# Nanobody substitutions at the surface of a bacterial plasmid stabilization protein

This site on a bacterial plasmid stabilization protein mixes exposed hydrophobic side chains with acidic ones, mostly along helices. A nanobody must cover the former while accommodating the charge of the latter. All structures and outcomes described here come from a structural model and remain unverified by experiment.

Target sequence: MNRSFRPEPEASVELEHAALWYEHERPGLGAEFLDAIDATLDRIAQWPDAAPRVGGLPSDVPARRAPVSGFPYHIAYLVMPAAIRILAFAHDNREPGYWFSRVKG

Starting nanobody: EVQLQESGGGLVQAGGSLRLSCAASGSTISNNDMGWYRQAPGKQREVVAVISTSGGAMYVDSVKGRFTISRDNAKNTVYLQMNSLKPEDTAVYYCNVLLLGLSLGAEWGKGTLVTVSS

This is the structural model for those sequences.
């Protein structure tokens, strides 16, 4: 029973921008960020219902957020029957809910 | 499970060009964002370039304008065209998926050595 991850296009762009931004700050840091993201995704795949729900969405949109260890980021995601949609790779300081429109995709 | 094999490295003089290939087997990579990384002796592995599933590419500043990442999904392959090479580009180059490497069982390949002489 393996759900595939389906990143929203905007989330993929966020990930790429963040990785390159960290790599510019210090060589190798972008690679560390990507490793942390991958570890977080692996935990989501194993325990998709463990992370806290995101507030401010309708009750029929049970999105969750998982913190990325060692970085000020979280992954916003939504579990579907056959897939896990990645809605955002969100910096913790971004306005809460900036990605909410992506749930309609 | 996906296996990645890098090739195309070699010895080249500064100002020269090389084209690296990353052939994937075991699973298609067409639905995965991909990256090229490099590791020079005594340094951490670092990101060089990334390419999204839609073909959007991004580069670290040190290679922007000189390197081009591309993909050929029909061949299950990612490329790195390296032009105007400099001695500081000397490293072992690796490719990998940006996401889901642990979930896909993707391990780092042996890499391909690029040596740029002055």
């Amino acid at each position: 029973m393996n759900r595939s991850f389906r990143p929203e296009p905007e989330a993929s762009v966020e990930l790429e921008h963040a990785a390159l931004w960290y790599e510019h700050e210090r060589p190798g840091l972008g690679a560390e960020f990507l490793d942390a993201i991958d570890a977080t995704l692996d935990r989501i795949a194993q325990w998709p219902d463990a992370a806290p729900r995101v507030g401010g969405l309708p009750s029929d949109v049970p999105a969750r957020r998982a913190p990325v260890s060692g970085f000020p980021y979280h992954i916003a995601y939504l579990v579907m029957p056959a897939a896990i949609r990645i809605l955002a790779f969100a910096h913790d300081n971004r306005e809460p809910g900036y990605w909410f429109s992506r749930v309609k995709g | 499970e996906v296996q990645l094999q890098e090739s195309g490295g070699g010895l080249v003089q500064a100002g020269g060009s090389l084209r690296l290939s990353c052939a994937a087997s075991g699973s298609t990579i067409s639905n995965n964002d991909m990256g090229w990384y490099r590791q020079a002796p005594g340094k951490q592995r670092e990101v060089v370039a990334v390419i999204s599933t839609s073909g959007g590419a991004m580069y670290v500043d040190s290679v922007k304008g000189r390197f081009t990442i591309s993909r050929d999904n029909a061949k299950n392959t990612v490329y790195l065209q390296m032009n105007s090479l400099k001695p500081e580009d000397t490293a072992v180059y690796y490719c990998n998926v940006l996401l889901l490497g642990l979930s896909l069982g993707a391990e780092w390949g042996k890499g391909t050595l690029v040596t740029v002489s002055s």

Residues are numbered sequentially along each chain, not by an antibody scheme. Substitutions always refer to the nanobody, and each variant is compared with the parent sequence, the best design up to that point.

## CDR2 and CDR3 along the target helices

The first variant combines M58L and S103R. In CDR2, M58 packs against target E16, H17 and L20, while S103 in CDR3 only grazes target D42 and A45. Predicted affinity does not move appreciably. L58 keeps all three contacts, suggesting that another hydrophobic side chain can serve here. R103 merely brushes target F5, and framework Y37 loses target A31.

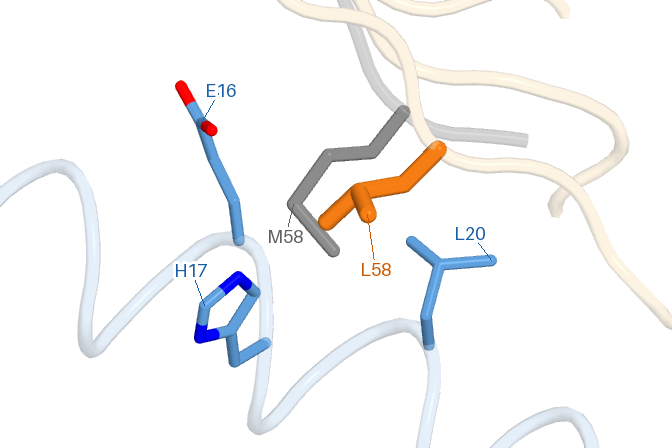
M58L beside target E16, H17 and L20, with the old side chain in gray, the new one in orange and target residues in blue. The close-ups each come from a single predicted structure, whose polar contacts are dashed; some don't hold up in repeat predictions, and the text doesn't count them.

M58H is next paired with L98W, which replaces a CDR3 leucine lightly touching target L15, E16 and L34. Modelled recognition of the target is far poorer. No reliable binding pose emerges. Tryptophan may be too large for this spot, although the histidine could also contribute.

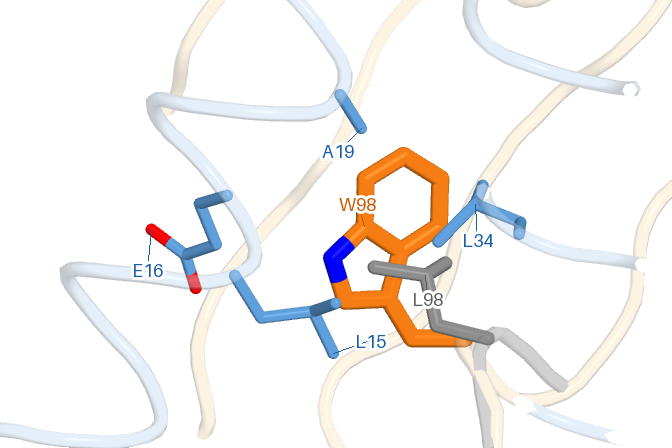
L98W near target L15, E16, A19 and L34.

V50Y, at a CDR2 valine resting on target E16 and L20, is combined with S103D. The pair is predicted to be strongly unfavorable. Y50 now meets target A19 and D103 meets target S4, while nanobody Y37, Q44 and L99 lose contacts with target A31, R26 and L41, respectively. Either the bulky ring or the added negative charge could be unsettling the interface.

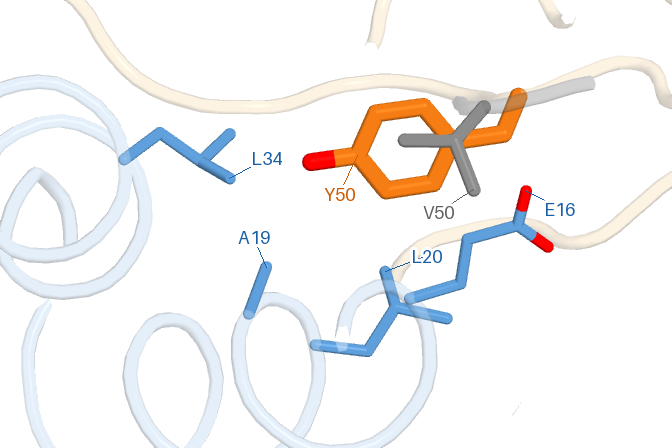
V50Y among target E16, A19, L20 and L34.

S52N alters a serine that barely reaches target E16. It accompanies L100V, at a leucine that packs on target F5 and L41 and hydrogen-bonds through its backbone to target D38. Together they appear inconsequential for predicted binding. N52 remains peripheral, V100 makes no stable contact, and nanobody Y37 loses target A31. Nanobody L102 takes over F5 and L41, which may compensate.

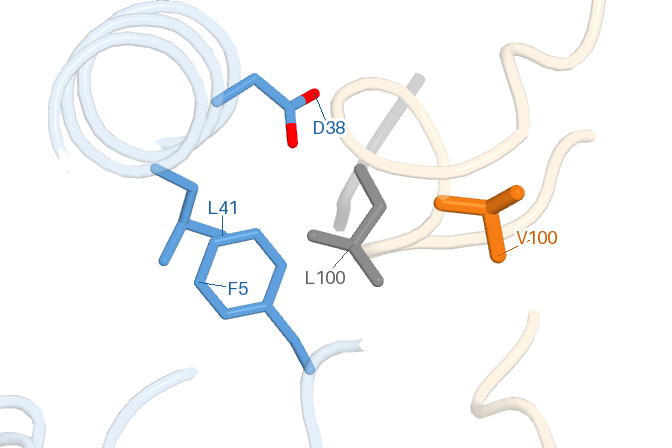
L100V near target F5, D38 and L41.

L100R replaces the same leucine, this time alone. Predicted affinity moves upward, and the variant becomes the parent sequence. R100 gives up the packing on target F5 and L41 but forms salt bridges with target D35 and D38, retaining the backbone bond to D38. These acids lie one helical turn apart, so a long cationic side chain can reach both, which probably explains the gain.

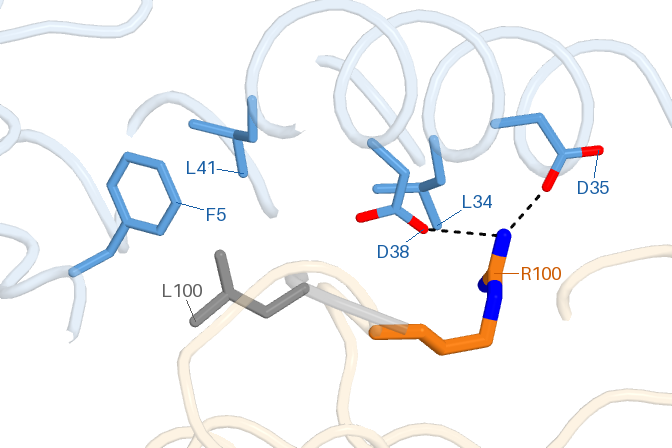
L100R with target F5, L34, D35, D38 and L41.

S52K places a lysine at the serine on the fringe of target E16. In this variant, computed recognition is poorer. K52 packs on E16 without a salt bridge, and nanobody L98 shifts from target L15 toward E16. Nanobody V50 and V60 both lose target L20, so the longer side chain seems to cost hydrophobic packing without gaining a charge pair.

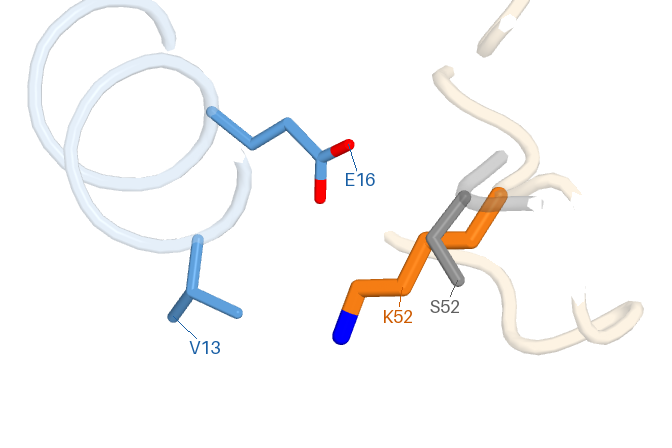
S52K near target V13 and E16.

## CDR3 and the hydrophobic surface

L99Y changes a leucine seated among target L15, I37, L41 and F89. The predicted effect is unfavorable. Y99 keeps L15 and L41 and reaches target P7, but loses I37 and F89. A rigid ring with a polar tip probably fits this hydrophobic cluster less closely.

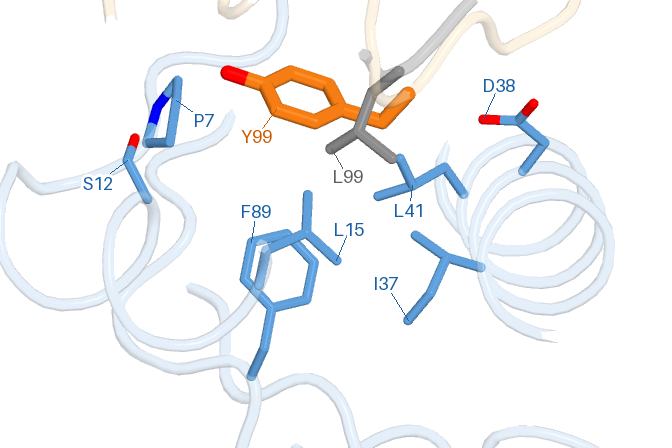
L99Y among target P7, L15, I37, L41 and F89.

L102F enlarges a residue that lies against target F5 in the current parent sequence. It appears to matter little for modelled binding. F102 contacts target N2 and A45 instead, suggesting that this position can trade one small patch of packing for another.

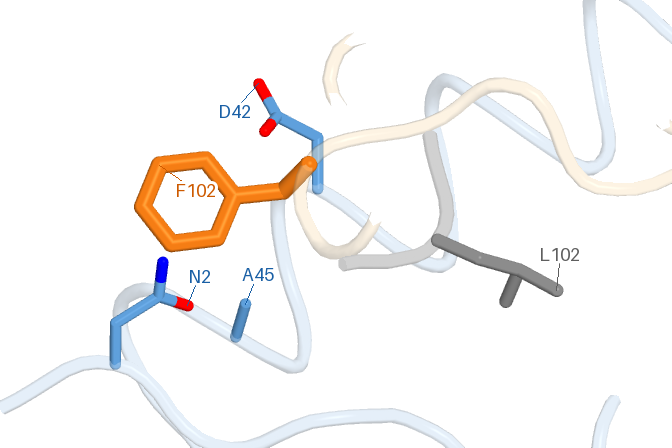
L102F near target N2, D42 and A45, with the old binder laid onto the new pose.

M58N removes the methionine covering target E16, H17 and L20, while L98F replaces a leucine now packed on target L15 and L34. Under this pair, predicted affinity falls. N58 hydrogen-bonds to E16 and keeps L20, and F98 adds target E16 and A19 to its contacts. However, nanobody V50 and V60 lose L20, and L99 loses target L41. Local gains seem to displace neighboring packing, though neither substitution is isolated as the cause.

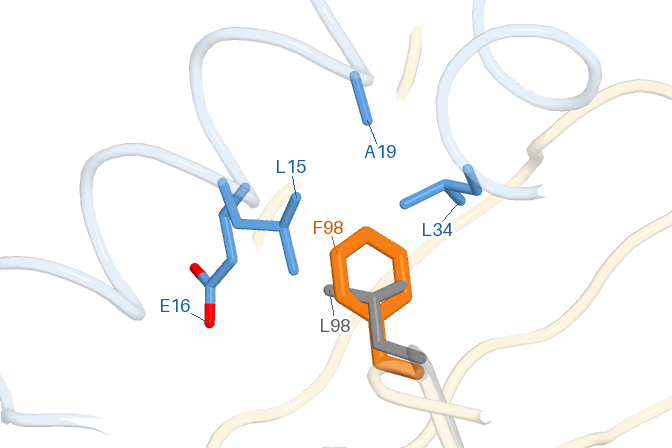
L98F against target L15, E16, A19 and L34.

L98Q alone introduces an amide at the leucine contacting target L15 and L34. Computed recognition is much poorer, and the model finds no dependable pose. Glutamine is close to leucine in size, so its polarity against these two target leucines is the likely problem.

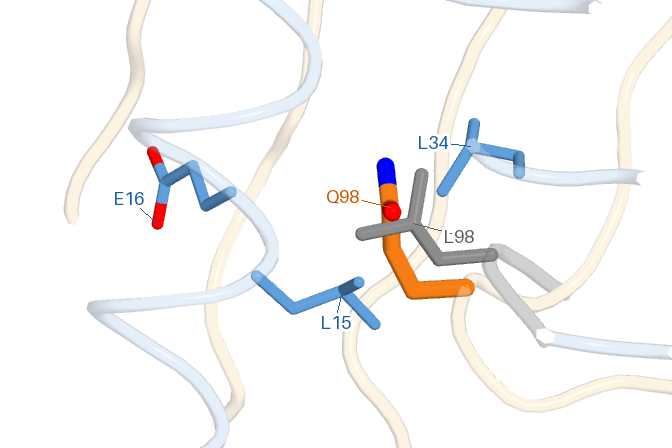
L98Q near target L15, E16 and L34.

S103G removes a side chain that only skims target S4 and F5. This has essentially no predicted effect. G103 makes no persistent contact, consistent with the serine contributing little in this parent sequence.

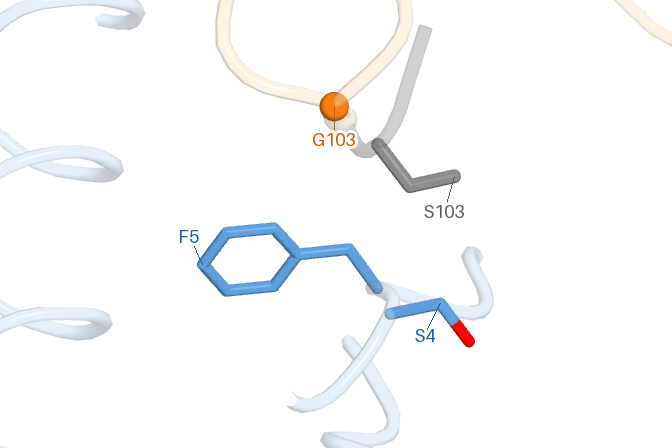
S103G beside target S4 and F5.

## CDR1, CDR2 and CDR3 around target L15 to L20

D33T replaces a CDR1 aspartate that hydrogen-bonds to target S12 but sits near the like charge of target E16. It comes with L99M, at the leucine among target L15, I37, L41 and F89. The pair appears beneficial to predicted binding and is carried into the new parent sequence. T33 packs on E16 and hydrogen-bonds to it, and nanobody L98 also gains E16. M99 keeps L15, L41 and F89, exchanging I37 for target F5 and P7. Relief of repulsion and the flexible reach of methionine are both plausible causes, and their shares cannot be separated.

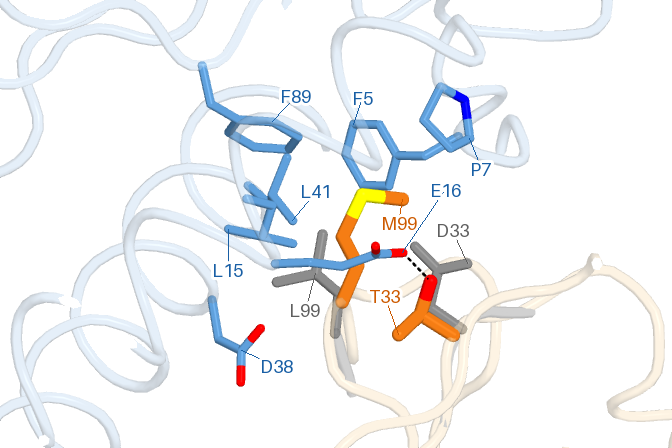
L99M and D33T with target F5, P7, L15, E16, L41 and F89.

A57G, at an alanine with no stable target contact, is combined with M58E, at the methionine over target E16, H17 and L20. Modelled affinity decreases. G57 stays clear of the target and E58 retains only L20, although nanobody D61 gains packing on target H24. A carboxylate near E16 is probably repelled, but the glycine may also loosen CDR2.

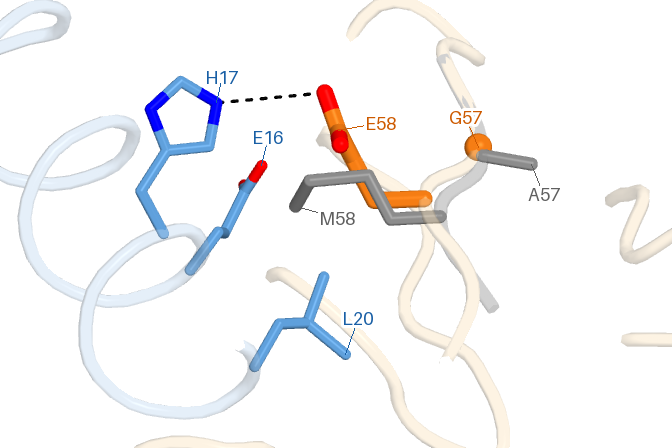
M58E and A57G near target E16, H17 and L20.

L98G strips away the side chain that now packs on target L15, E16 and L34. Predicted recognition is far poorer, with no credible pose. Together with the glutamine result, this suggests that the position needs nonpolar bulk, while the aromatic variants hint that room is limited.

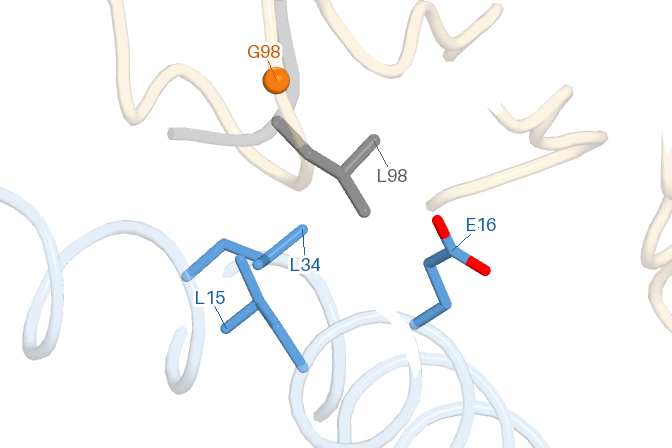
L98G near target L15, E16 and L34, with the variant laid onto the earlier design's pose.

## The margins of CDR2 and CDR3

Y59H changes a CDR2 tyrosine that scarcely touches target L20. The computed effect is strongly unfavorable. H59 touches L20 just as lightly, so local contacts do not explain the result. Farther away, nanobody L102 gains target F5, but Q44 loses its hydrogen bond to target R26, and V47 loses target G30 and its backbone bond to target E23. The tyrosine may help position the adjoining framework.

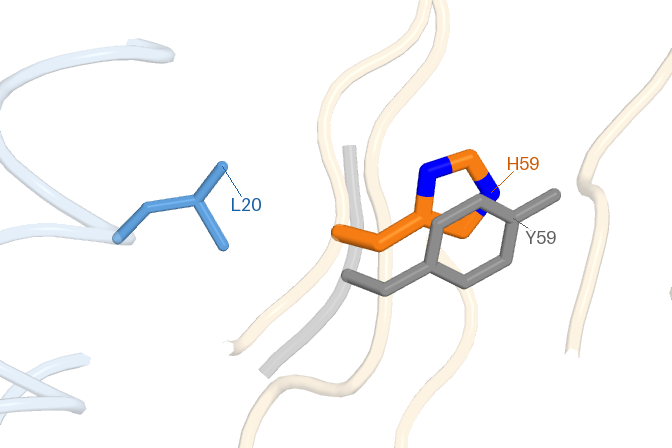
Y59H beside target L20.

A106S adds a hydroxyl at a CDR3 position with no lasting target contact. It appears neutral for predicted binding. S106 also stays off the target, which probably accounts for the tolerance.

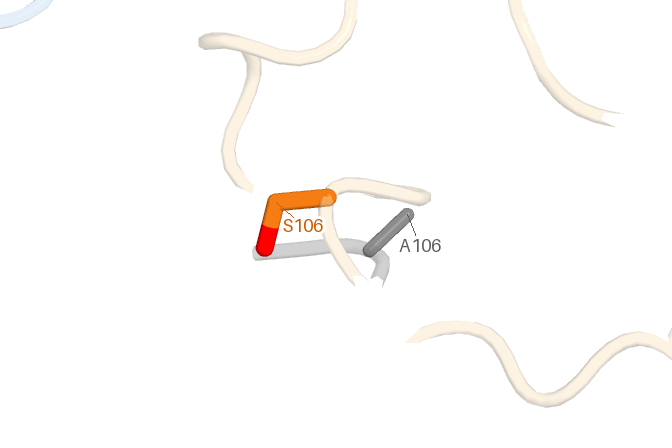
A106S, with no target residue close enough to be drawn.

S52N, at the serine bordering target E16, is now paired with M58E, again replacing the methionine on target E16, H17 and L20. Predicted affinity moves downward. N52 remains marginal, E58 only grazes the methionine's three partners, and nanobody Q44 loses its bond to target R26. Since S52N appeared in a neutral pair and both M58E variants fare worse, the glutamate is the likelier cause.

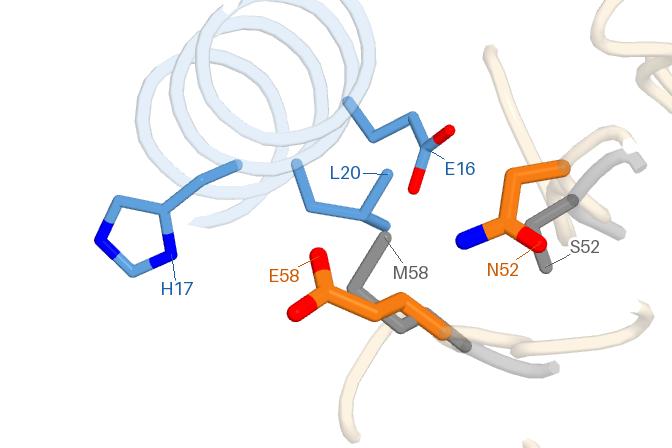
M58E and S52N near target E16, H17 and L20.

G101F adds a large ring to a glycine lightly contacting target D38, L41 and D42. Modelled recognition is much poorer, and no convincing pose is obtained. The loop probably passes too close to the helix to admit the ring, or needs a backbone shape that favors glycine.

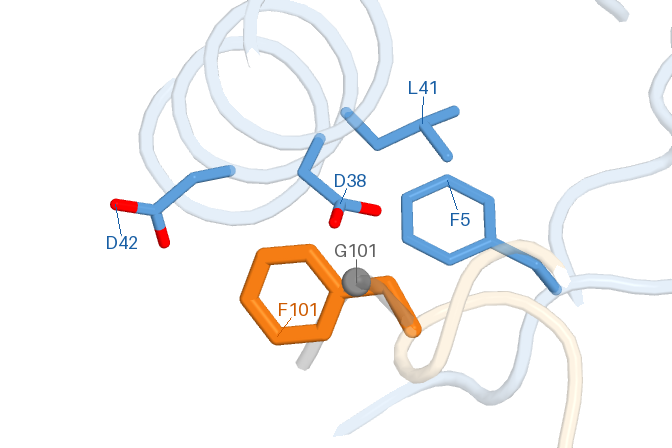
G101F near target F5, D38, L41 and D42.

## The resulting interface

The best design carries D33T, L99M and L100R. It is predicted to bind better than the starting nanobody, with moderate confidence in the modelled interface.

Final nanobody: EVQLQESGGGLVQAGGSLRLSCAASGSTISNNTMGWYRQAPGKQREVVAVISTSGGAMYVDSVKGRFTISRDNAKNTVYLQMNSLKPEDTAVYYCNVLMRGLSLGAEWGKGTLVTVSS

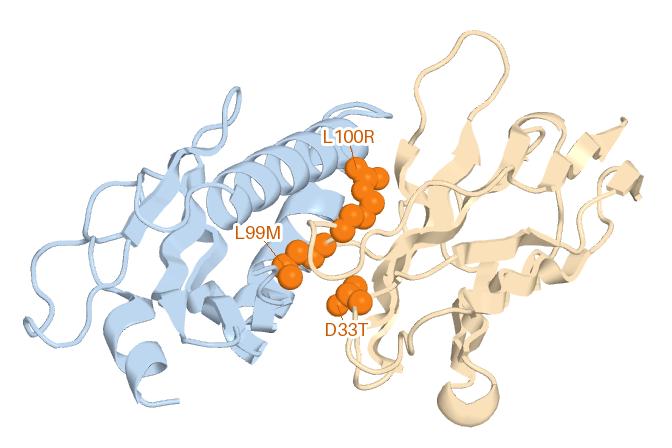
The final complex, with the target in pale blue, the binder in pale orange and side chains that differ from the start as orange spheres.

The predictions favor a CDR3 that matches both chemistries of this site. Nanobody position 98 prefers leucine against target L15 and L34, and position 99 suits a flexible hydrophobic side chain such as methionine within the cluster around target L15, L41 and F89. Arginine at position 100 pairs with target D35 and D38, the only gain traced to a single substitution, and position 101 is best left as glycine.

Near target E16 and L20, the predictions favor a neutral hydrogen-bond donor at nanobody position 33, methionine or leucine at 58, and retention of V50 and Y59. Framework Q44 and V47 supply hydrogen bonds to target R26 and E23. Nanobody positions 102, 103 and 106 accept some variation.

The model argues against acidic side chains beside target E16, lysine at nanobody position 52, polar or absent side chains at 98, and aromatic rings at 99 or 101. Rings at 50 and 98 are also suspect, although they appear only in paired substitutions.